User: The target is the GrdX protein from Bacillota, or possibly one domain of it: MKKIIITNNPLVYENYKDKMEIMYSATYTYLEVLSNARNKIHEGHRLLTHPLSGSVKPNETPYKSVAVTIEKGSLDMESLMIIEESIETAKKFIFGKKTPRWTEKILEDFRLIDFYLIKGAIESMDQFHG

The starting binder is a nanobody: EVQLVESGGGLVQAGGSLRLSCAASGFTVRDHHMYWYRQAPGKQRVVVASILYDGDIFYSNSVKGRFTISRDNAKNTVYLQMNSLKPEDTAVYYCARLVPVGGRAAAHWGQGTQVTVSS

This is the structural model for those sequences.
Amino acid sequence: MKKIIITNNPLVYENYKDKMEIMYSATYTYLEVLSNARNKIHEGHRLLTHPLSGSVKPNETPYKSVAVTIEKGSLDMESLMIIEESIETAKKFIFGKKTPRWTEKILEDFRLIDFYLIKGAIESMDQFHG
Amino acid sequence: EVQLVESGGGLVQAGGSLRLSCAASGFTVRDHHMYWYRQAPGKQRVVVASILYDGDIFYSNSVKGRFTISRDNAKNTVYLQMNSLKPEDTAVYYCARLVPVGGRAAAHWGQGTQVTVSS
């Protein structure tokens, strides 16, 4: 299945930049990754991963990765519902409690967590296709 | 009470133009994603244009370049300018606000306005 990854995580970018299409900026906030995914959905792409998958709260990590289909179709209502609820949930966490100023060591851990979550999702999808 | 009232439909020859209006009450249009859907006879209702609360605009491929969605926040109204109309554009057009409710999308719809494009 051909995919687009939307991410602010440099580890995801470096590992996938030669393998698939990536919408990447180190300056995207967590919410900007989600709003970029929302905009792809409105262009006709569908979510392939849940935007808030994993156990890390949106206000704790600065990093997020989301995968969508490369193929376009009509507006997918399931994807729209999921992304809008994810944005509202993320806003509640982020605006309710500021993300701590983490050490570089802790930031590395958050990059790894985000990377393994998206990697696991991609490998599961590739297993279905061969 | 949320209400959406579409107007501006009618009968028009191919190549013609129509401007649809959607007057909203009970909520502020600027704060929501607003959509134009259409439903052709025997078909499912599909989105043709979207204007998001931050101003981003999207069109289906079938109408891109011919239709323009806009809003007037002072009048709390959404518009759909339809140019270069084709018989395939014949449908009931609905204005919609979509909101997530309990894991499902709930739509507020108007009654719709009929657009008929003759060849």

Where does it sit?

Model: On a mostly helical surface. With each chain numbered sequentially, not by an antibody scheme, the binder's Tyr35, Leu52 and Phe58 gather around target His42, and its Asp54 forms a salt bridge with target Arg38. Binder His33 hydrogen-bonds to target Glu84, while the CDR3 loop reaches target Met77 and Glu85. All structures and outcomes here are predictions, with no affinity measurements behind them.

User: What does A107F do? Binder Ala107, in CDR3, has no steady contact.

Model: It is expected to enhance affinity greatly, and this mutant becomes the incumbent, the design that further changes build on. Phe107 rests against target Met77, probably burying hydrophobic surface that alanine cannot reach. Binder Leu98 shifts from target Met77 to Leu80.

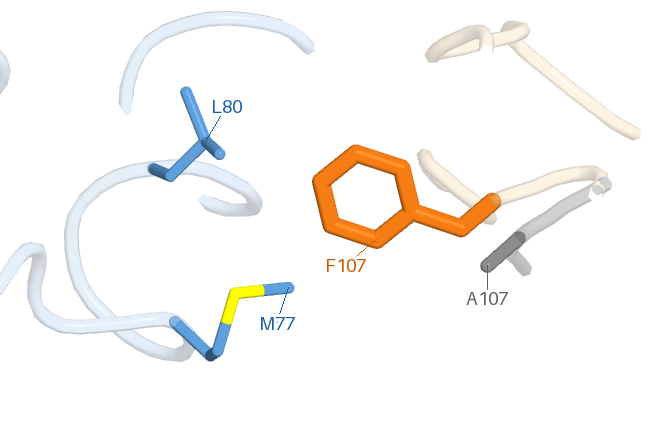
A107F beside target Met77 and Leu80, with the old side chain gray, the new one orange and target residues blue. These views use one predicted model apiece and draw its polar contacts as dashes; the description keeps to bonds found in a majority of the models.

User: And F58L? Binder Phe58, in CDR2, lies against target Asn39, His42 and Glu43.

Model: Predicted affinity is far lower, so Phe58 stays. The mutant has no reliable placement on the target. Leucine is hydrophobic too, but probably cannot cover this patch as a flat ring does.

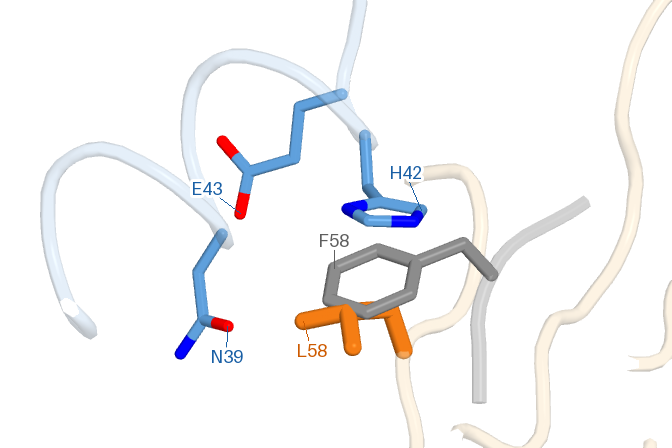
F58L with target Asn39, His42 and Glu43.

User: What about P100H? In the incumbent, Pro100 of CDR3 makes no lasting contact.

Model: This is expected to help, and it joins the incumbent. His100 meets target Glu88, plausibly extending the interface, although binder Leu98 loses target Leu80 and binder Lys64 nears the like-charged target Lys72.

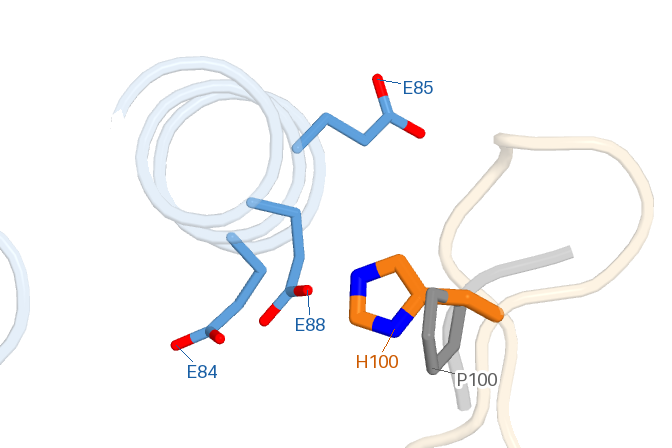
P100H with target Glu84, Glu85 and Glu88.

User: How does H33Y+L52I fare? Binder His33, in CDR1, hydrogen-bonds to target Glu84, and Leu52, in CDR2, touches target Arg38 and His42.

Model: The pair is expected to hurt badly and is dropped. No dependable pose emerges. Tyrosine may be too long, or isoleucine's early branch may fit poorly, but their effects cannot be separated.

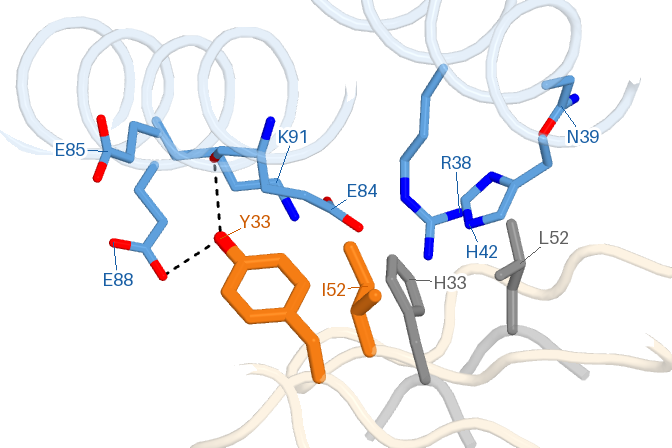
H33Y+L52I with target Arg38, Asn39, His42, Glu84, Glu85, Glu88 and Lys91.

User: Binder Leu98 now leans on target Glu84. What does L98Q do?

Model: It is expected to reduce affinity sharply, so leucine stays. The pose is uncertain, but a polar amide may be costly to bury in this part of CDR3.

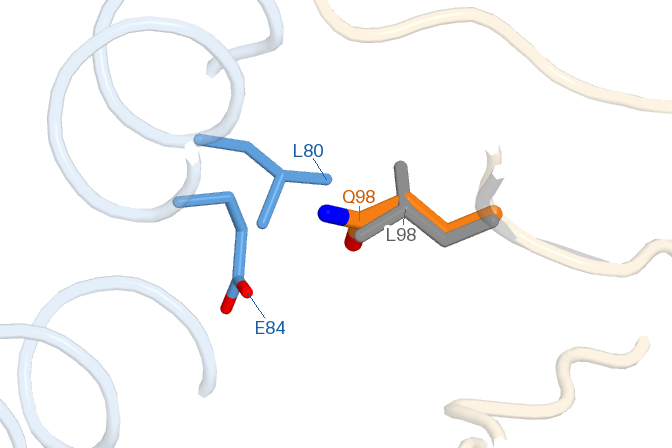
L98Q laid onto the earlier pose, with target Leu80 and Glu84.

User: And Y35A+Y53L? Binder Tyr35 hydrogen-bonds to target His42 and touches it and Leu75. Binder Tyr53, in CDR2, now hydrogen-bonds to target Lys91.

Model: Predicted affinity is much lower, with no trustworthy pose, and neither change is kept. Losing Tyr35's ring and hydroxyl is a plausible cause, though the pair does not isolate it.

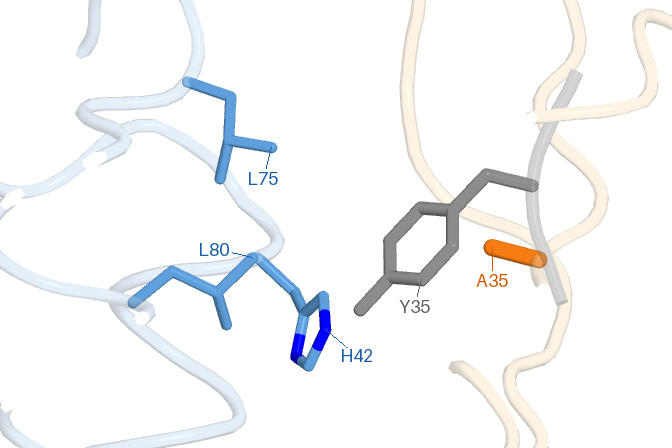
Y35A with target His42, Leu75 and Leu80.

User: What about F58Y, at the ring lying on target Asn39, His42 and Glu43?

Model: Predicted affinity is about the same, and the incumbent stands. Tyr58 keeps that packing and hydrogen-bonds to target Asn39, but binder Asp56 loses its own bond there, perhaps an even trade. Added packing elsewhere, on target Met77 and Leu80, brings no evident gain.

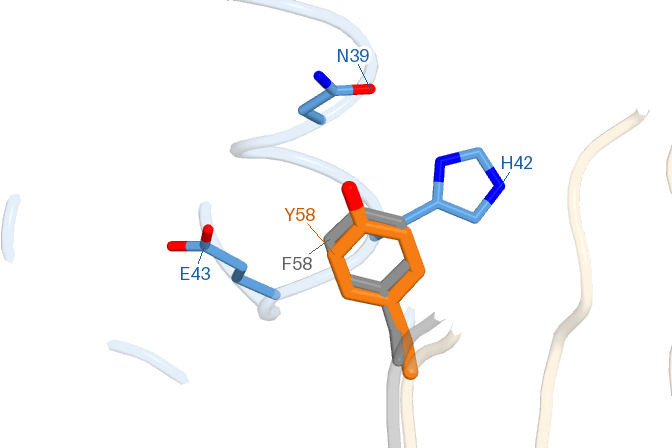
F58Y with target Asn39, His42 and Glu43.

User: Binder Arg104, in CDR3, only grazes target Met81 and Glu85. What does R104N do?

Model: It is expected to make little difference and is not adopted. Asn104 just brushes target Glu85, suggesting that this side chain contributes little.

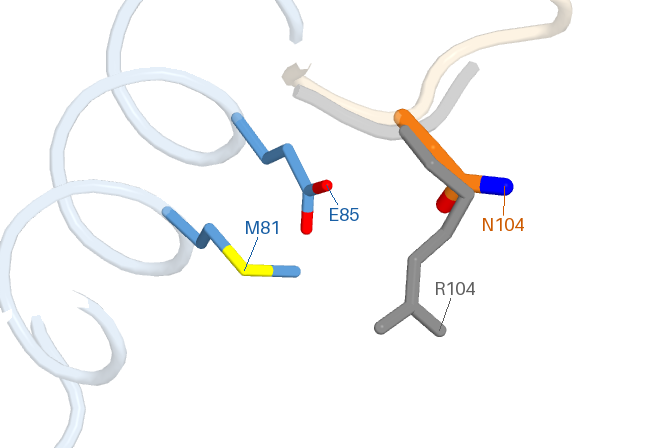
R104N with target Met81 and Glu85.

User: And F107P, where the binder's ring rests on target Met77?

Model: That is expected to hurt severely, so Phe107 remains. The mutant cannot be placed with confidence. Proline probably forfeits the hydrophobic contact and may also distort the loop's backbone.

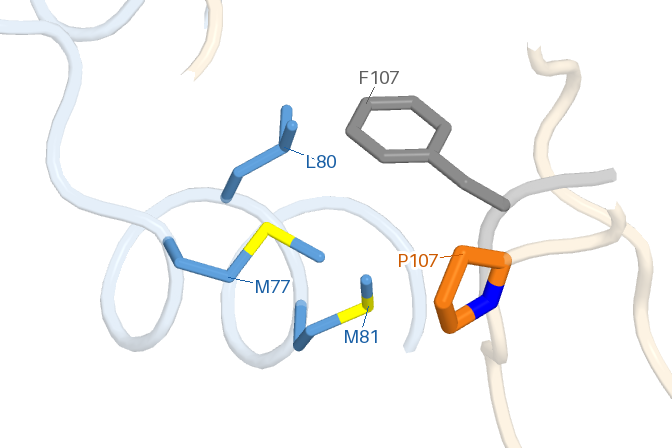
F107P with target Met77, Leu80 and Met81.

User: How about Y53M, at the tyrosine hydrogen-bonded to target Lys91?

Model: Predicted affinity is essentially unchanged, and the incumbent holds. Met53 hardly reaches Lys91, while binder Leu98 and Ala105 gain packing on target Met81 and Glu85, respectively. The hydrogen bond seems dispensable.

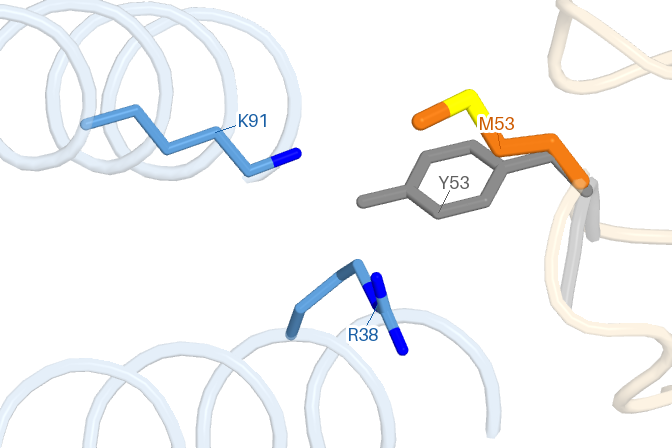
Y53M with target Arg38 and Lys91.

User: What does Y53D+F107G do? The old residues contact target Lys91 and Met77, respectively.

Model: Together they are expected to reduce affinity greatly, and the mutant is set aside. Its pose is unresolved. Given the proline result, losing the Phe107 ring is the likelier cause.

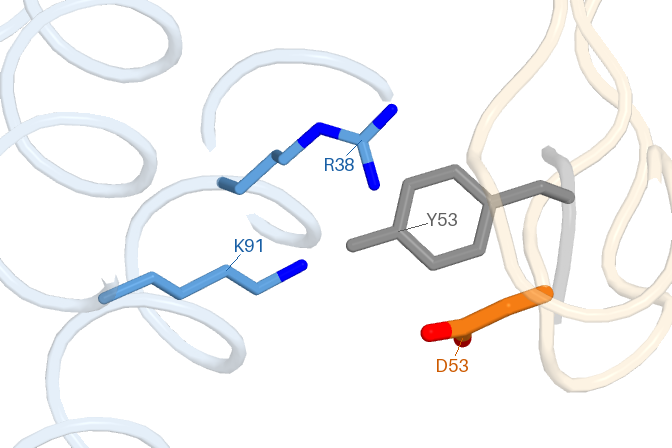
Y53D with target Arg38 and Lys91.

User: Binder His100 sits against target Glu88. What about H100K?

Model: Predicted affinity is far lower, so histidine stays. There is no reliable pose to explain why. Lysine might seem suited to the target's nearby glutamates, but the compact ring's fit may matter more than charge.

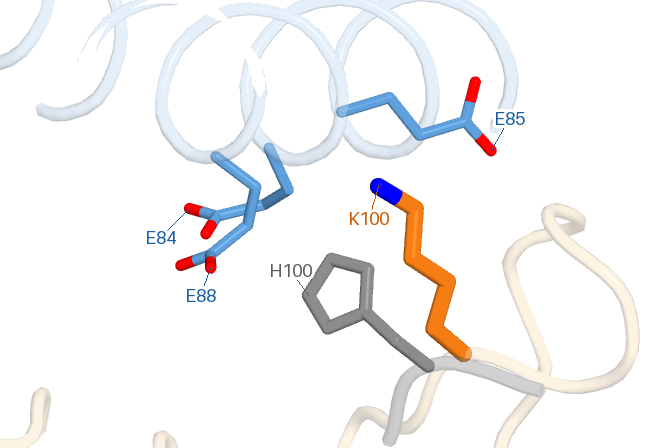
H100K laid onto the earlier pose, with target Glu84, Glu85 and Glu88.

User: And S50T+Y53E? Binder Ser50, in CDR2, skims target His42, and binder Tyr53 bonds to target Lys91.

Model: The pair is expected to be neutral and is not carried forward. Thr50 packs against His42, and Glu53 forms a salt bridge with Lys91. Packing grows elsewhere and binder Lys64 parts from target Lys72, so the contacts do not explain the lack of gain.

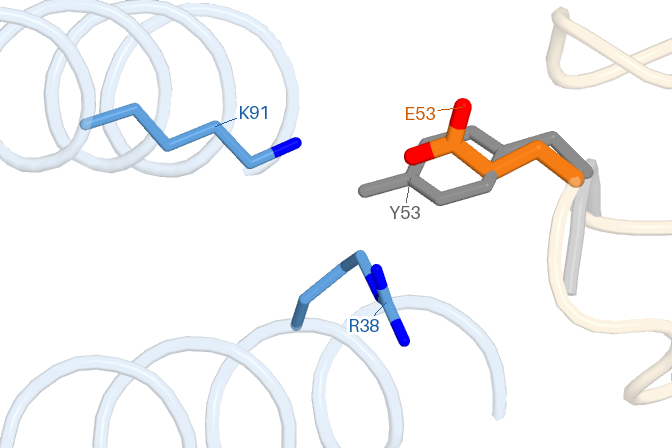
Y53E with target Arg38 and Lys91.

User: What does F58M do at the contact with target Asn39, His42 and Glu43?

Model: It is expected to hurt greatly, and Phe58 is retained. No convincing pose appears. With tyrosine tolerated but neither leucine nor methionine, the position seems to need an aromatic ring.

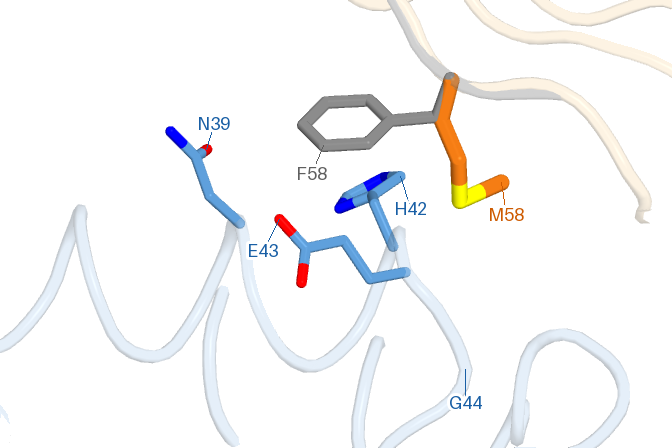
F58M laid onto the earlier pose, with target Asn39, His42, Glu43 and Gly44.

User: How does S50N+A105K fare? Binder Ser50 lightly touches target His42. Ala105, in CDR3, lies on target Met81, and its backbone hydrogen-bonds to target Glu85.

Model: Much lower affinity is predicted, and both changes are discarded. The placement is uncertain. Either larger side chain could crowd the interface, so neither can take the blame alone.

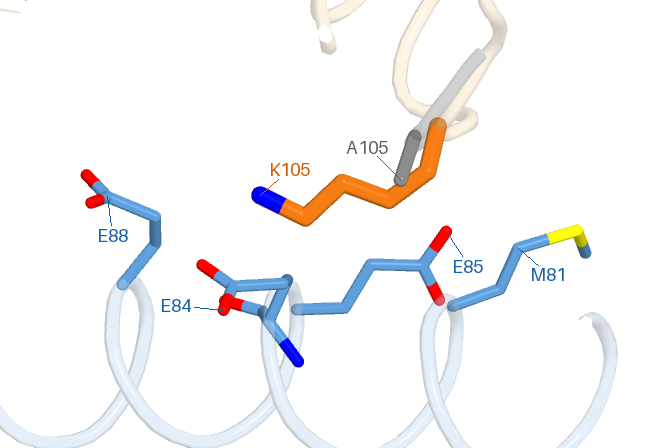
A105K laid onto the earlier pose, with target Met81, Glu84, Glu85 and Glu88.

User: And Y53D+D56K? In CDR2, Tyr53 hydrogen-bonds to target Lys91 and Asp56 to target Asn39.

Model: This mutant is expected to enhance affinity and becomes the incumbent. Asp53 grazes target Arg38, Lys56 lies along Asn39, and binder Ala105 gains packing on target Glu85. The new charges may better complement the target, perhaps its Arg38 and Glu43, but no new salt bridge appears and neither change earns separate credit. The result also points to F107G as the problem in Y53D+F107G.

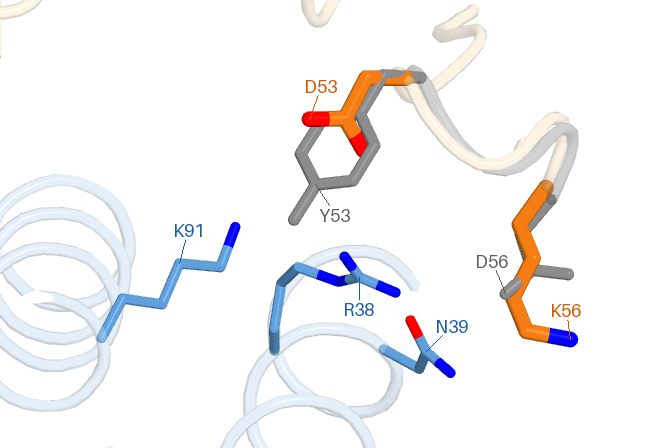
Y53D+D56K with target Arg38, Asn39 and Lys91.

User: Binder Phe107 now touches target Met77 and Leu80. What about F107L?

Model: Predicted affinity is similar, and the incumbent stays. Leu107 keeps the Met77 contact without reaching Leu80, so hydrophobic bulk seems sufficient here, even without a ring.

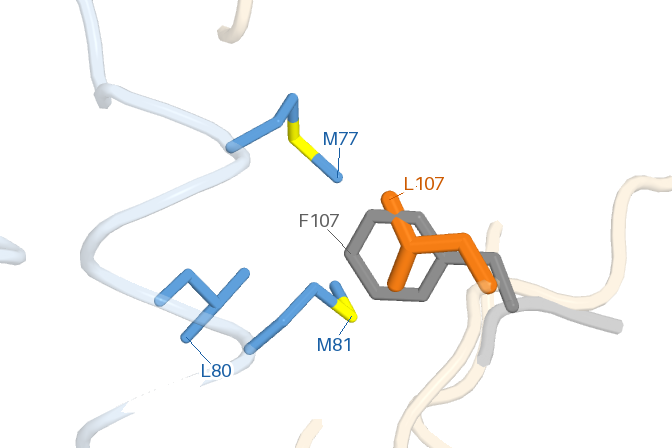
F107L with target Met77, Leu80 and Met81.

User: And R104K? Binder Arg104 makes only glancing contact with target Glu85.

Model: No real shift in affinity is expected, so arginine remains. Lys104 touches Glu85 just as lightly, consistent with a peripheral position.

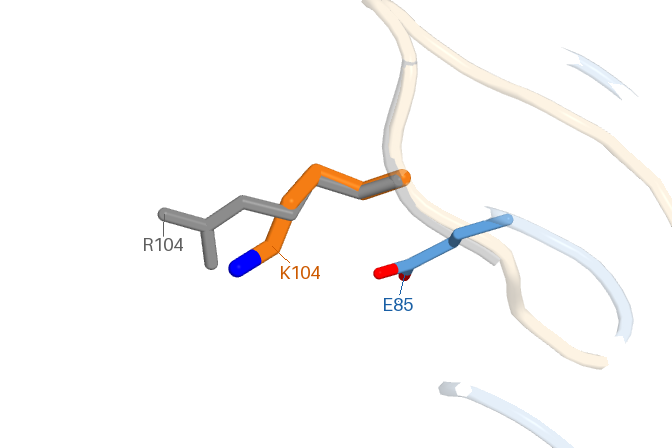
R104K with target Glu85.

User: Which design comes out best overall?

Model: The one carrying Y53D+D56K+P100H+A107F, whose predicted affinity is far higher than the start's and whose interface is modelled with confidence. Its sequence is: EVQLVESGGGLVQAGGSLRLSCAASGFTVRDHHMYWYRQAPGKQRVVVASILDDGKIFYSNSVKGRFTISRDNAKNTVYLQMNSLKPEDTAVYYCARLVHVGGRAAFHWGQGTQVTVSS

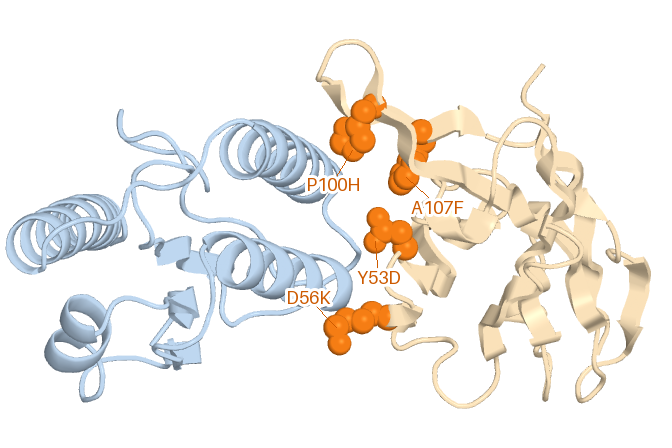
The whole final complex, with the target pale blue, the binder pale orange and the side chains that differ from the start as orange spheres.

User: What does this target want from a binder?

Model: Around target His42, the predictions favor an aromatic ring at binder position 58. The binder's Tyr35 and Leu52 share that patch, and its His33 bonds to target Glu84. These look worth keeping, though the evidence comes from paired changes. Binder Asp53 and Lys56 are favored together, beside the salt bridge from binder Asp54 to target Arg38.

Along the target's helical stretch from Met77 to Glu88, the predictions favor a binder with a bulky hydrophobic residue at 107, leucine at 98, histidine at 100 and possibly a small residue at 105. Binder positions 53 and 104 accept varied side chains.

They disfavor non-aromatic replacements at 58, small residues or proline at 107, a polar amide at 98, and lysine at 100, however inviting the target's glutamates look.